# Edits to a minibinder against a flavodoxin-like domain

The target is a flavodoxin-like domain-containing protein, possibly a single domain of it.

Target sequence: MSNLEIIIGSQMGSAEYVAEQLAEDLESRSVSCNLHEQPDLSECTGDTWLIVTSTYGAGDYPENLLPFISQLQAKSDMSHIKFAVVGIGDSSYDTYNYAAINGAKLLTDKGAKPLLPTLTIDVLDEALPEDTALEWLPELSEILKAS

The starting binder is a 78-residue miniprotein with three helices: NEEEEDEEVDNEEFRSELLELLDKKKEEFVEKRGDRGKERFAQLIAERKEEMKEELEKVEFKSLKEYRKYLDIVKNAV

Structure prediction before any mutation:
């Protein structure tokens, strides 16, 4: 049984809902998930992370994610962490999915290992964000199973 | 409100415009899903909308620049 720390950055609920849908599917595949709606680094005790985040304002992290990001910025080494990122944004803005992109870069700059390329979801697509994420999830699920 | 939206722009008008945009955005997102996840998704969106409404009710807009900052926040809210 695998344990996954799901770290949510959400201002208006879309990323939170996507994270809940992904967790439900992962649990059905025997991947145990911990959802962090107010992420605190000290409570993310597992080494495998899934970050699900929207982008706030002019390309900023959602407010609920800022304490977690500040804690990460203070770390010098995150090489024990393996992670994936799902971003939800609007491609009509110059700052499309900056929180997801910058979050992934922050982790890799500190030595963390991406399990997959960052998934960027555009709310302008006809597909619902949760459906796009669920279509992608088997790739992650297989990696988690093999470990 | 036939005449209340004319040329005078004040805090009440700014706030009302942002809340209307927030509601429209919420409705579009919920409608796109139809019946899928309707109860849980609608609950989450309503909770986050109420939090933002409470925040906007406390704001004293001192400039058009400050209003535009909040306009970007509401537009980008997903």
């Amino acid at each position: 049984m695998s344990n996954l720390e799901i770290i949510i950055g959400s201002q208006m609920g879309s990323a939170e809902y996507v994270a809940e849908q992904l967790a439900e599917d992962l649990e059905s595949r025997s991947v145990s998930c911990n959802l962090h709606e107010q992420p605190d680094l000290s409570e993310c005790t597992g080494d495998t992370w899934l970050i699900v985040t929207s982008t706030y304002g002019a390309g900023d992290y959602p407010e609920n994610l800022l304490p977690f990001i500040s804690q990460l910025q203070a770390k010098s080494d995150m090489s024990h962490i393996k992670f994936a990122v799902v971003g939800i944004g609007d491609s009509s803005y110059d700052t499309y999915n900056y929180a997801a992109i910058n979050g992934a870069k922050l982790l890799t700059d500190k030595g963390a290992k991406p399990l997959l390329p960052t998934l960027t979801i555009d709310v302008l697509d006809e597909a619902l964000p949760e459906d796009t994420a669920l279509e992608w999830l088997p790739e992650l699920s297989e990696i988690l199973k093999a470990s | 409100n036939e005449e209340e939206e004319d040329e005078e722009v004040d805090n009440e008008e700014f706030r009302s415009e942002l809340l209307e945009l927030l509601d429209k955005k919420k409705e579009e997102f919920v409608e796109k899903r139809g019946d899928r996840g309707k109860e849980r998704f609608a609950q989450l969106i309503a909770e986050r909308k109420e939090e933002m409404k409470e925040e906007l009710e406390k704001v004293e807009f001192k400039s058009l620049k400050e209003y535009r900052k909040y306009l970007d926040i509401v537009k980008n809210a997903v």

The site is built from loops and helices. Target M12, Y17, Y56, Y93 and L128 offer packing surfaces among the acidic side chains of target E16, E20, E63 and E130. All structures and binding effects here come from computation, not measurement. Each mutant is made from, and compared with, the best design so far, called the template. Residues belong to the binder unless marked as the target's.

1. The first mutant is R33F, and the predicted verdict is impaired binding. In the template, R33 on helix 1 lies against target L128 and forms a salt bridge with target E130. Phenylalanine could cover a leucine but cannot pair with a carboxylate. The lost bridge is only a plausible cause, since the mutant has no reliable docked position.

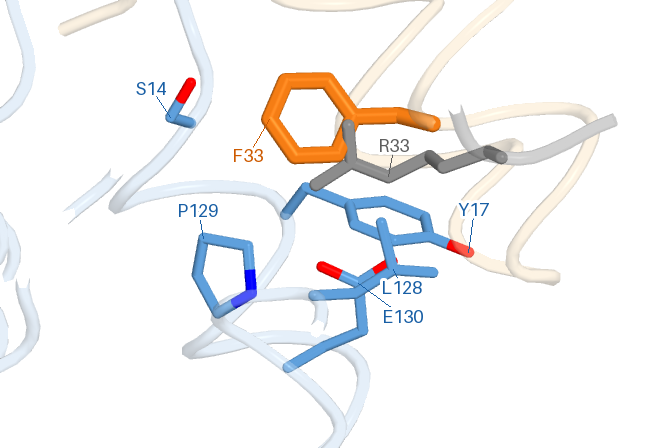
R33F laid onto the template's pose near target Y17, L128 and E130, with the old side chain gray, the new one orange and target residues blue. These views use one predicted model apiece and draw its polar contacts as dashes; the text goes by what most predictions agree on, which may be fewer bonds.

2. Against the template, A77V is predicted to leave binding about the same. In the C-terminal loop, both alanine and valine rest on target M12. Elsewhere K69 gains a salt bridge with target E63, D72 meets target G57 and I73 meets target Q11, while N76 loses its hydrogen bond to the target G57 backbone. These shifts bring no evident net benefit, and alanine stays.

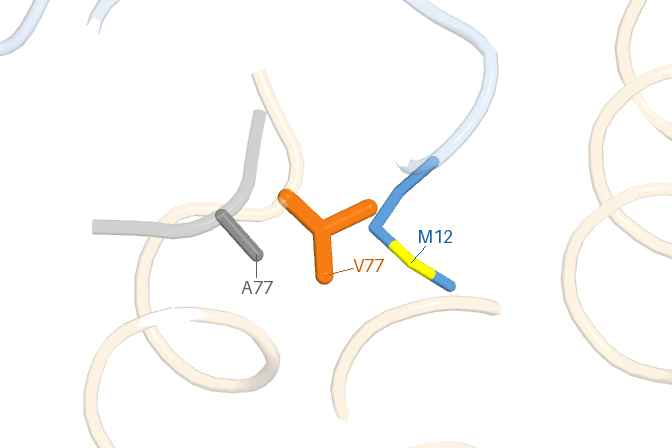
A77V beside target M12.

3. With R33L, the modelled association seems to deteriorate. Leucine is shorter than arginine and wholly nonpolar, so it might suit target L128 but offers nothing to target E130. The complex is too uncertain to assign new contacts, and R33 is kept.

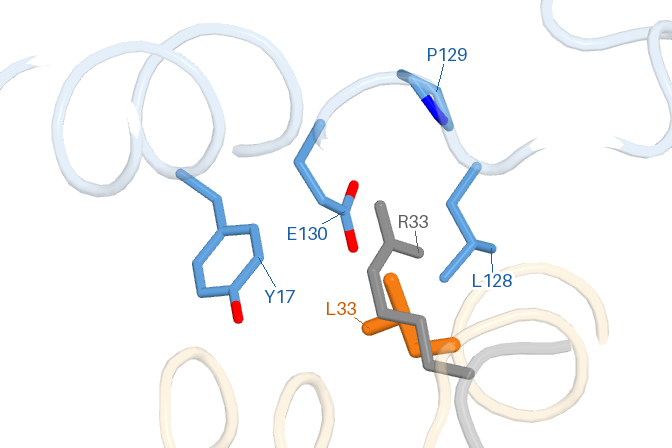
R33L laid onto the template's pose, with target Y17, L128, P129 and E130.

4. Carrying R33K, the binder is expected to bind less well than the template. Again no dependable binding mode emerges, although lysine keeps the charge and an aliphatic stem. This suggests that arginine's reach or its broad guanidinium group matters for engaging target E130 while lying on target L128. The edit is dropped.

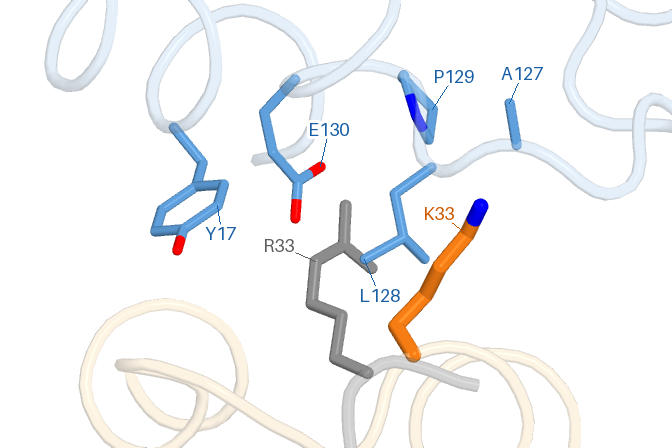
R33K near target Y17, L128 and E130.

5. Predicted binding after Q43K is essentially unchanged. Neither glutamine nor lysine at this helix 2 position makes a lasting contact with the target, so the added charge finds no steady acidic partner. The template stands.

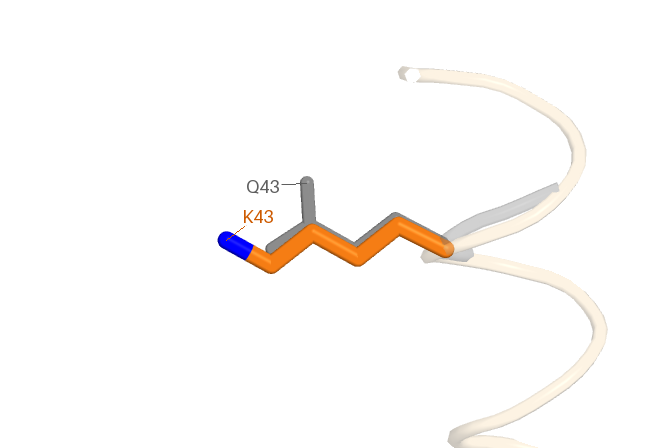
Q43K, with no target residue close enough to draw.

6. For E55N, the computed verdict is an equivalent binder. E55 on helix 2 sits near the like charge of target E63, and the neutral asparagine only grazes that residue. Removing a repulsion might have helped, but this one appears to cost little, perhaps because solvent screens it. E55 remains.

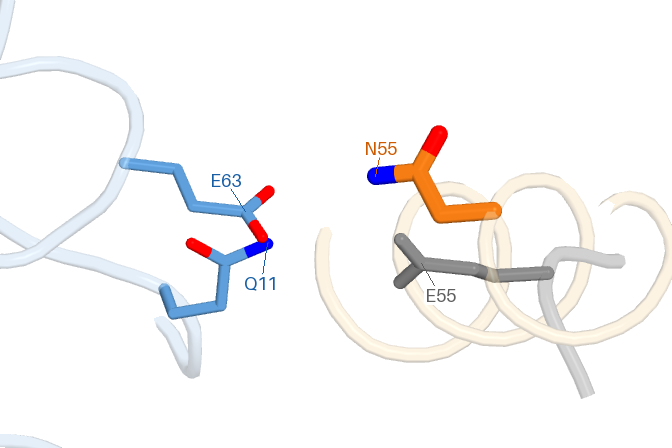
E55N with target Q11 and E63.

7. Against the template, R36Q/F41W is predicted to give a poorer binder. R36, in the loop after helix 1, forms a salt bridge with target D131, and F41 on helix 2 leans on target Y17. Glutamine removes the charge, and tryptophan may crowd the tyrosine. The mutant cannot be placed with any certainty, and neither edit can be blamed alone. Both are discarded.

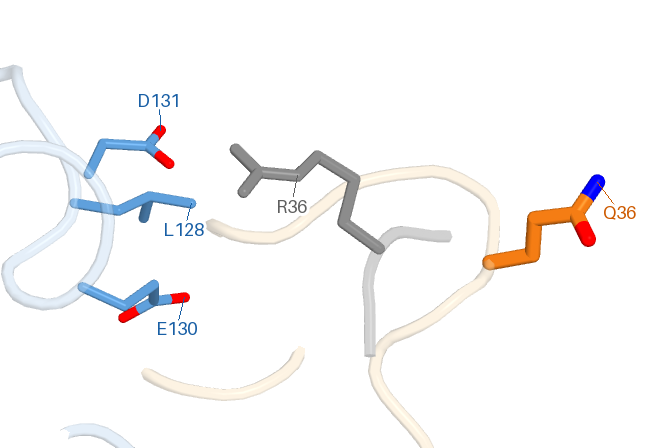
R36Q laid onto the template's pose, near target L128, E130 and D131.

8. With A77K, the computed association appears to weaken. The small alanine sits against target M12, and valine was tolerated there. A long, charged side chain is probably harder to fit against that nonpolar surface, though there is no trustworthy complex to confirm it. Alanine is retained.

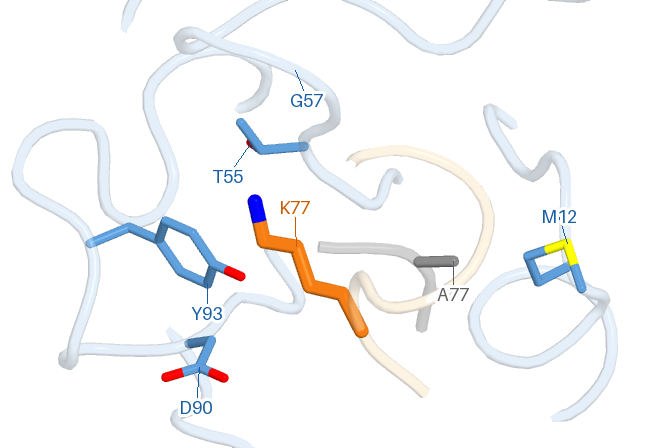
A77K among target M12, G57, D90 and Y93.

9. Carrying F29R/K75R, the binder improves on the template in predicted binding. F29 on helix 1 only brushed target S14, whereas R29 hydrogen bonds to it and to the backbone of target M12, and also packs against that methionine. Position 75 on helix 3 skims target Y93 as either lysine or arginine. The contacts point to R29, whose donor groups suit the hydroxyl and backbone oxygens here, but the edits were not tested separately. Both enter the template.

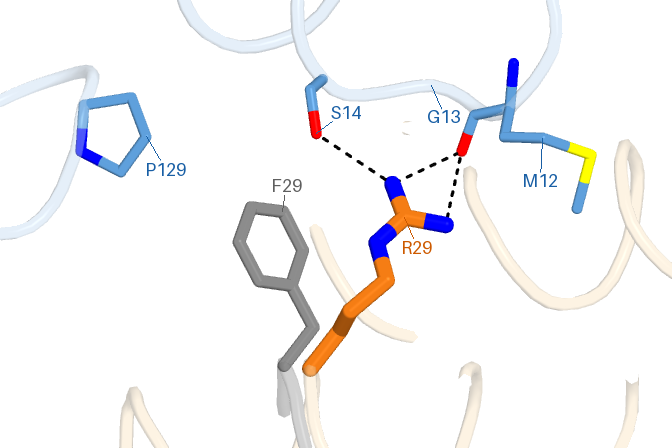
F29R with target M12, G13, S14 and P129.

10. Predicted binding after K26E is greatly improved. Position 26 on helix 1 has no persistent target contact before or after, and the visible gain is a hydrogen bond from the V78 backbone to target S54. The contacts do not really explain so large an effect. The charge reversal might stabilize helix 1 or orient R29, about a turn away, but that is conjecture. This mutant becomes the template.

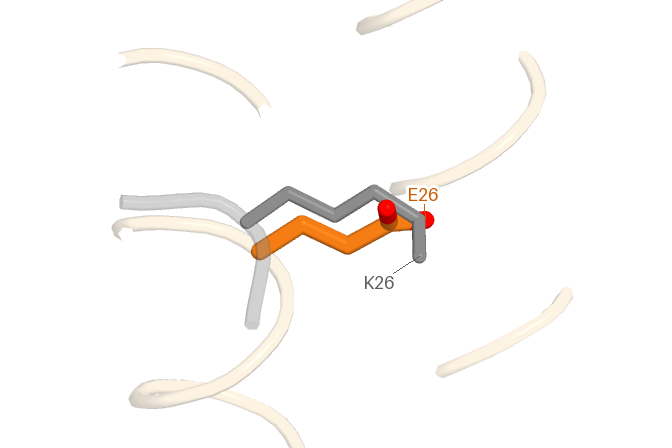
K26E, with no target residue near enough to show.

11. For I45V, the prediction is an equivalent binder. I45 on helix 2 lightly touches target M12 and G13, and the shorter valine just reaches the methionine. The V78 bond to target S54 disappears without evident cost, which argues against it as the source of the previous gain. The template keeps I45.

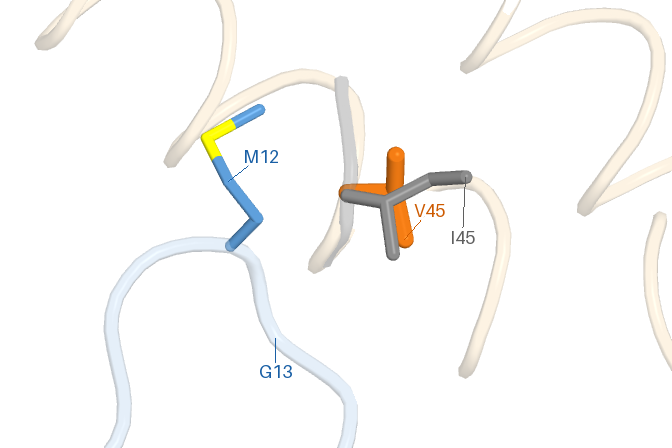
I45V beside target M12 and G13.

12. Against the template, R33Y is predicted to make a far poorer binder. Tyrosine lies against target Y17, L128 and E130 and hydrogen bonds to that glutamate, while R36 also settles onto target L128. The interface looks well furnished, but the salt bridge to target E130 is gone. Apparently packing and a neutral hydrogen bond cannot replace it, and the edit is rejected.

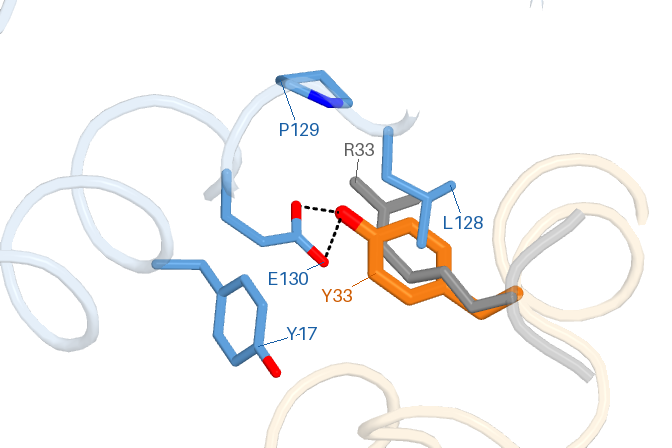
R33Y with target Y17, L128, P129 and E130.

13. With R36I, the modelled association seems to improve. The loop gives up its salt bridge with target D131, and isoleucine makes no stable contact in its place. K32 loses its hydrogen bonds to the backbone of target V123 and D125, and R29 its packing on target M12. On helix 3, however, D72 now hydrogen bonds to target Y93 and the target G57 backbone, and I73 reaches target Q11. The benefit may be indirect, through a reseating that favors helix 3. I36 is carried forward.

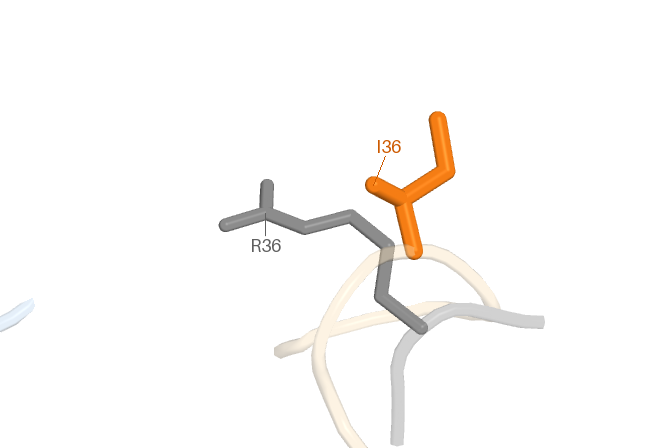
R36I, with the old binder laid onto the new pose and no target residue close enough to draw.

14. Carrying R33Y on this new template, the binder is expected to be severely impaired. Tyrosine keeps the contact with target L128 but makes no bond to target E130. E26, K38 and F41 pick up contacts with target M12, Y17 and G13, respectively, while L22, K32 and R40 lose their packing on target M12, L128 and Y17. The rearrangement suggests that R33 helps hold the wider interface in register. It stays.

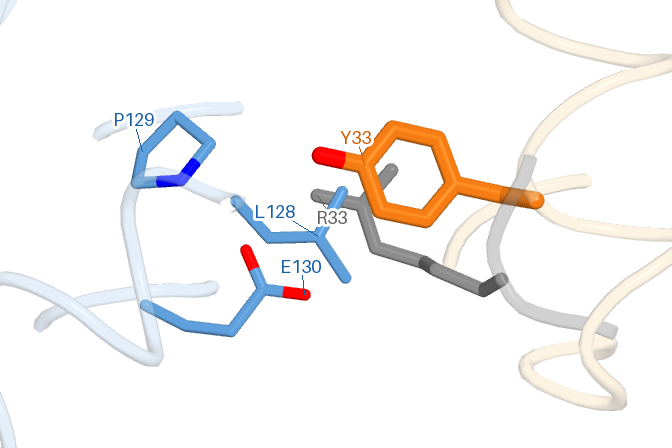
R33Y beside target L128, P129 and E130.

15. Computed binding after E28M is sharply reduced. Neither side chain at this helix 1 position holds on to the target. Yet L22 leaves target M12, and D72 loses its bonds to target G57 and Y93. Instead K32, N76 and the V78 backbone hydrogen bond to the target backbone at D125, G57 and M12, respectively. The binder seems to sit differently, though the contacts do not reveal why. E28 is kept.

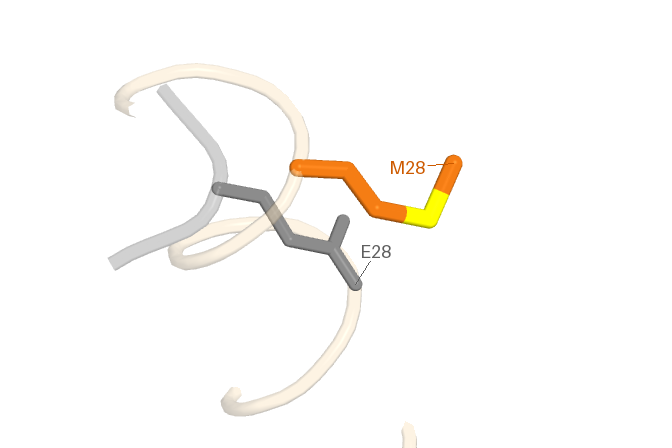
E28M, with no target residue within drawing range.

16. For I36K, the predicted verdict is a weaker binder. Like isoleucine, lysine makes no sustained target contact, so the bridge to target D131 is not restored. R29 regains its packing on target M12, and K32 its bonds to target V123 and D125. Meanwhile D72 loses its bonds to target G57 and Y93, and L22 comes off target M12. This largely reverses mutant 13, suggesting that a long, basic residue here favors a less productive seating. I36 remains.

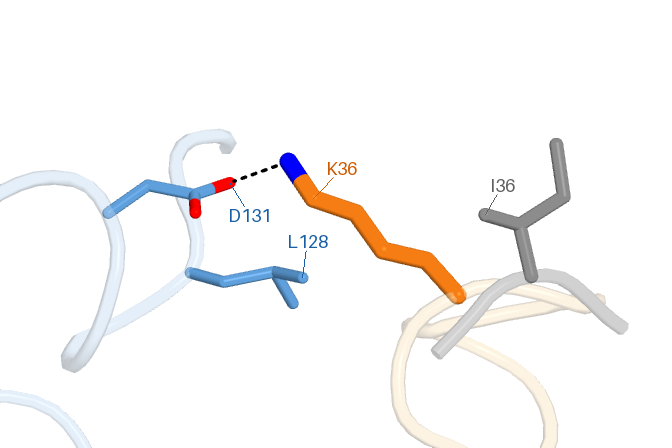
I36K near target L128 and D131.

17. Against the template, R33Y/S63R is predicted to leave a much poorer binder. S63 lies in a binder loop with no regular target contact, and the mutant yields no credible bound arrangement. Losing the R33 bridge to target E130 could account for the result, since R33Y alone was very damaging. The effect of S63R is unresolved, and neither edit is kept.

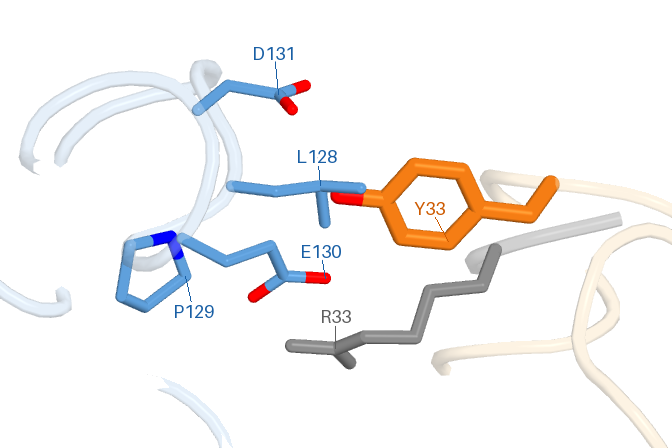
R33Y laid onto the template's pose, with target L128, P129, E130 and D131.

The best design is mutant 13, which carries K26E/F29R/R36I/K75R. It is predicted to bind far better than the starting design, and its interface is modelled with confidence.

Final sequence: NEEEEDEEVDNEEFRSELLELLDKKEEERVEKRGDIGKERFAQLIAERKEEMKEELEKVEFKSLKEYRKYLDIVRNAV

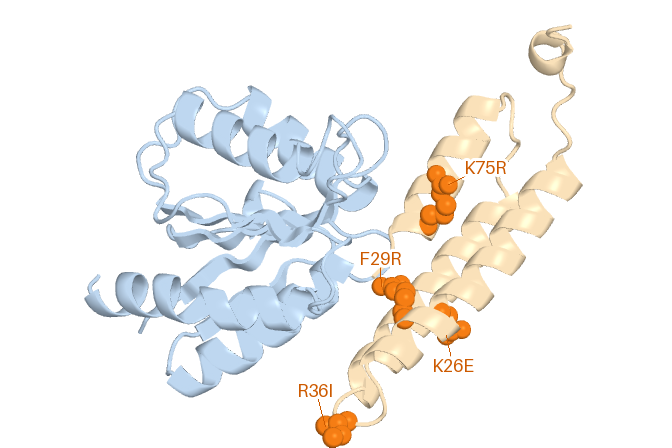
The final complex, with the target pale blue, the binder pale orange and the side chains changed by K26E/F29R/R36I/K75R as orange spheres.

The predictions favor a binder that surrounds target M12 with nonpolar side chains, here L22, M52, I73 and a small residue at 77, and covers target Y17 with F41 and L44. Around these, basic residues meet the target's acids: R33 pairs with target E130, R40 with target E20, R48 with target E16 and E37, and K69 with target E63. Hydrogen bonds complete the interface, from R29 to target M12 and S14, and from D72 to target G57 and Y93.

Away from direct contact, the models prefer glutamate at 26 and 28 and isoleucine at 36, for reasons that remain uncertain. They disfavor lysine at 77, a basic residue at 36 and methionine at 28. Most consistently, they favor keeping arginine at 33, where the aromatic, aliphatic and lysine replacements all lowered predicted binding.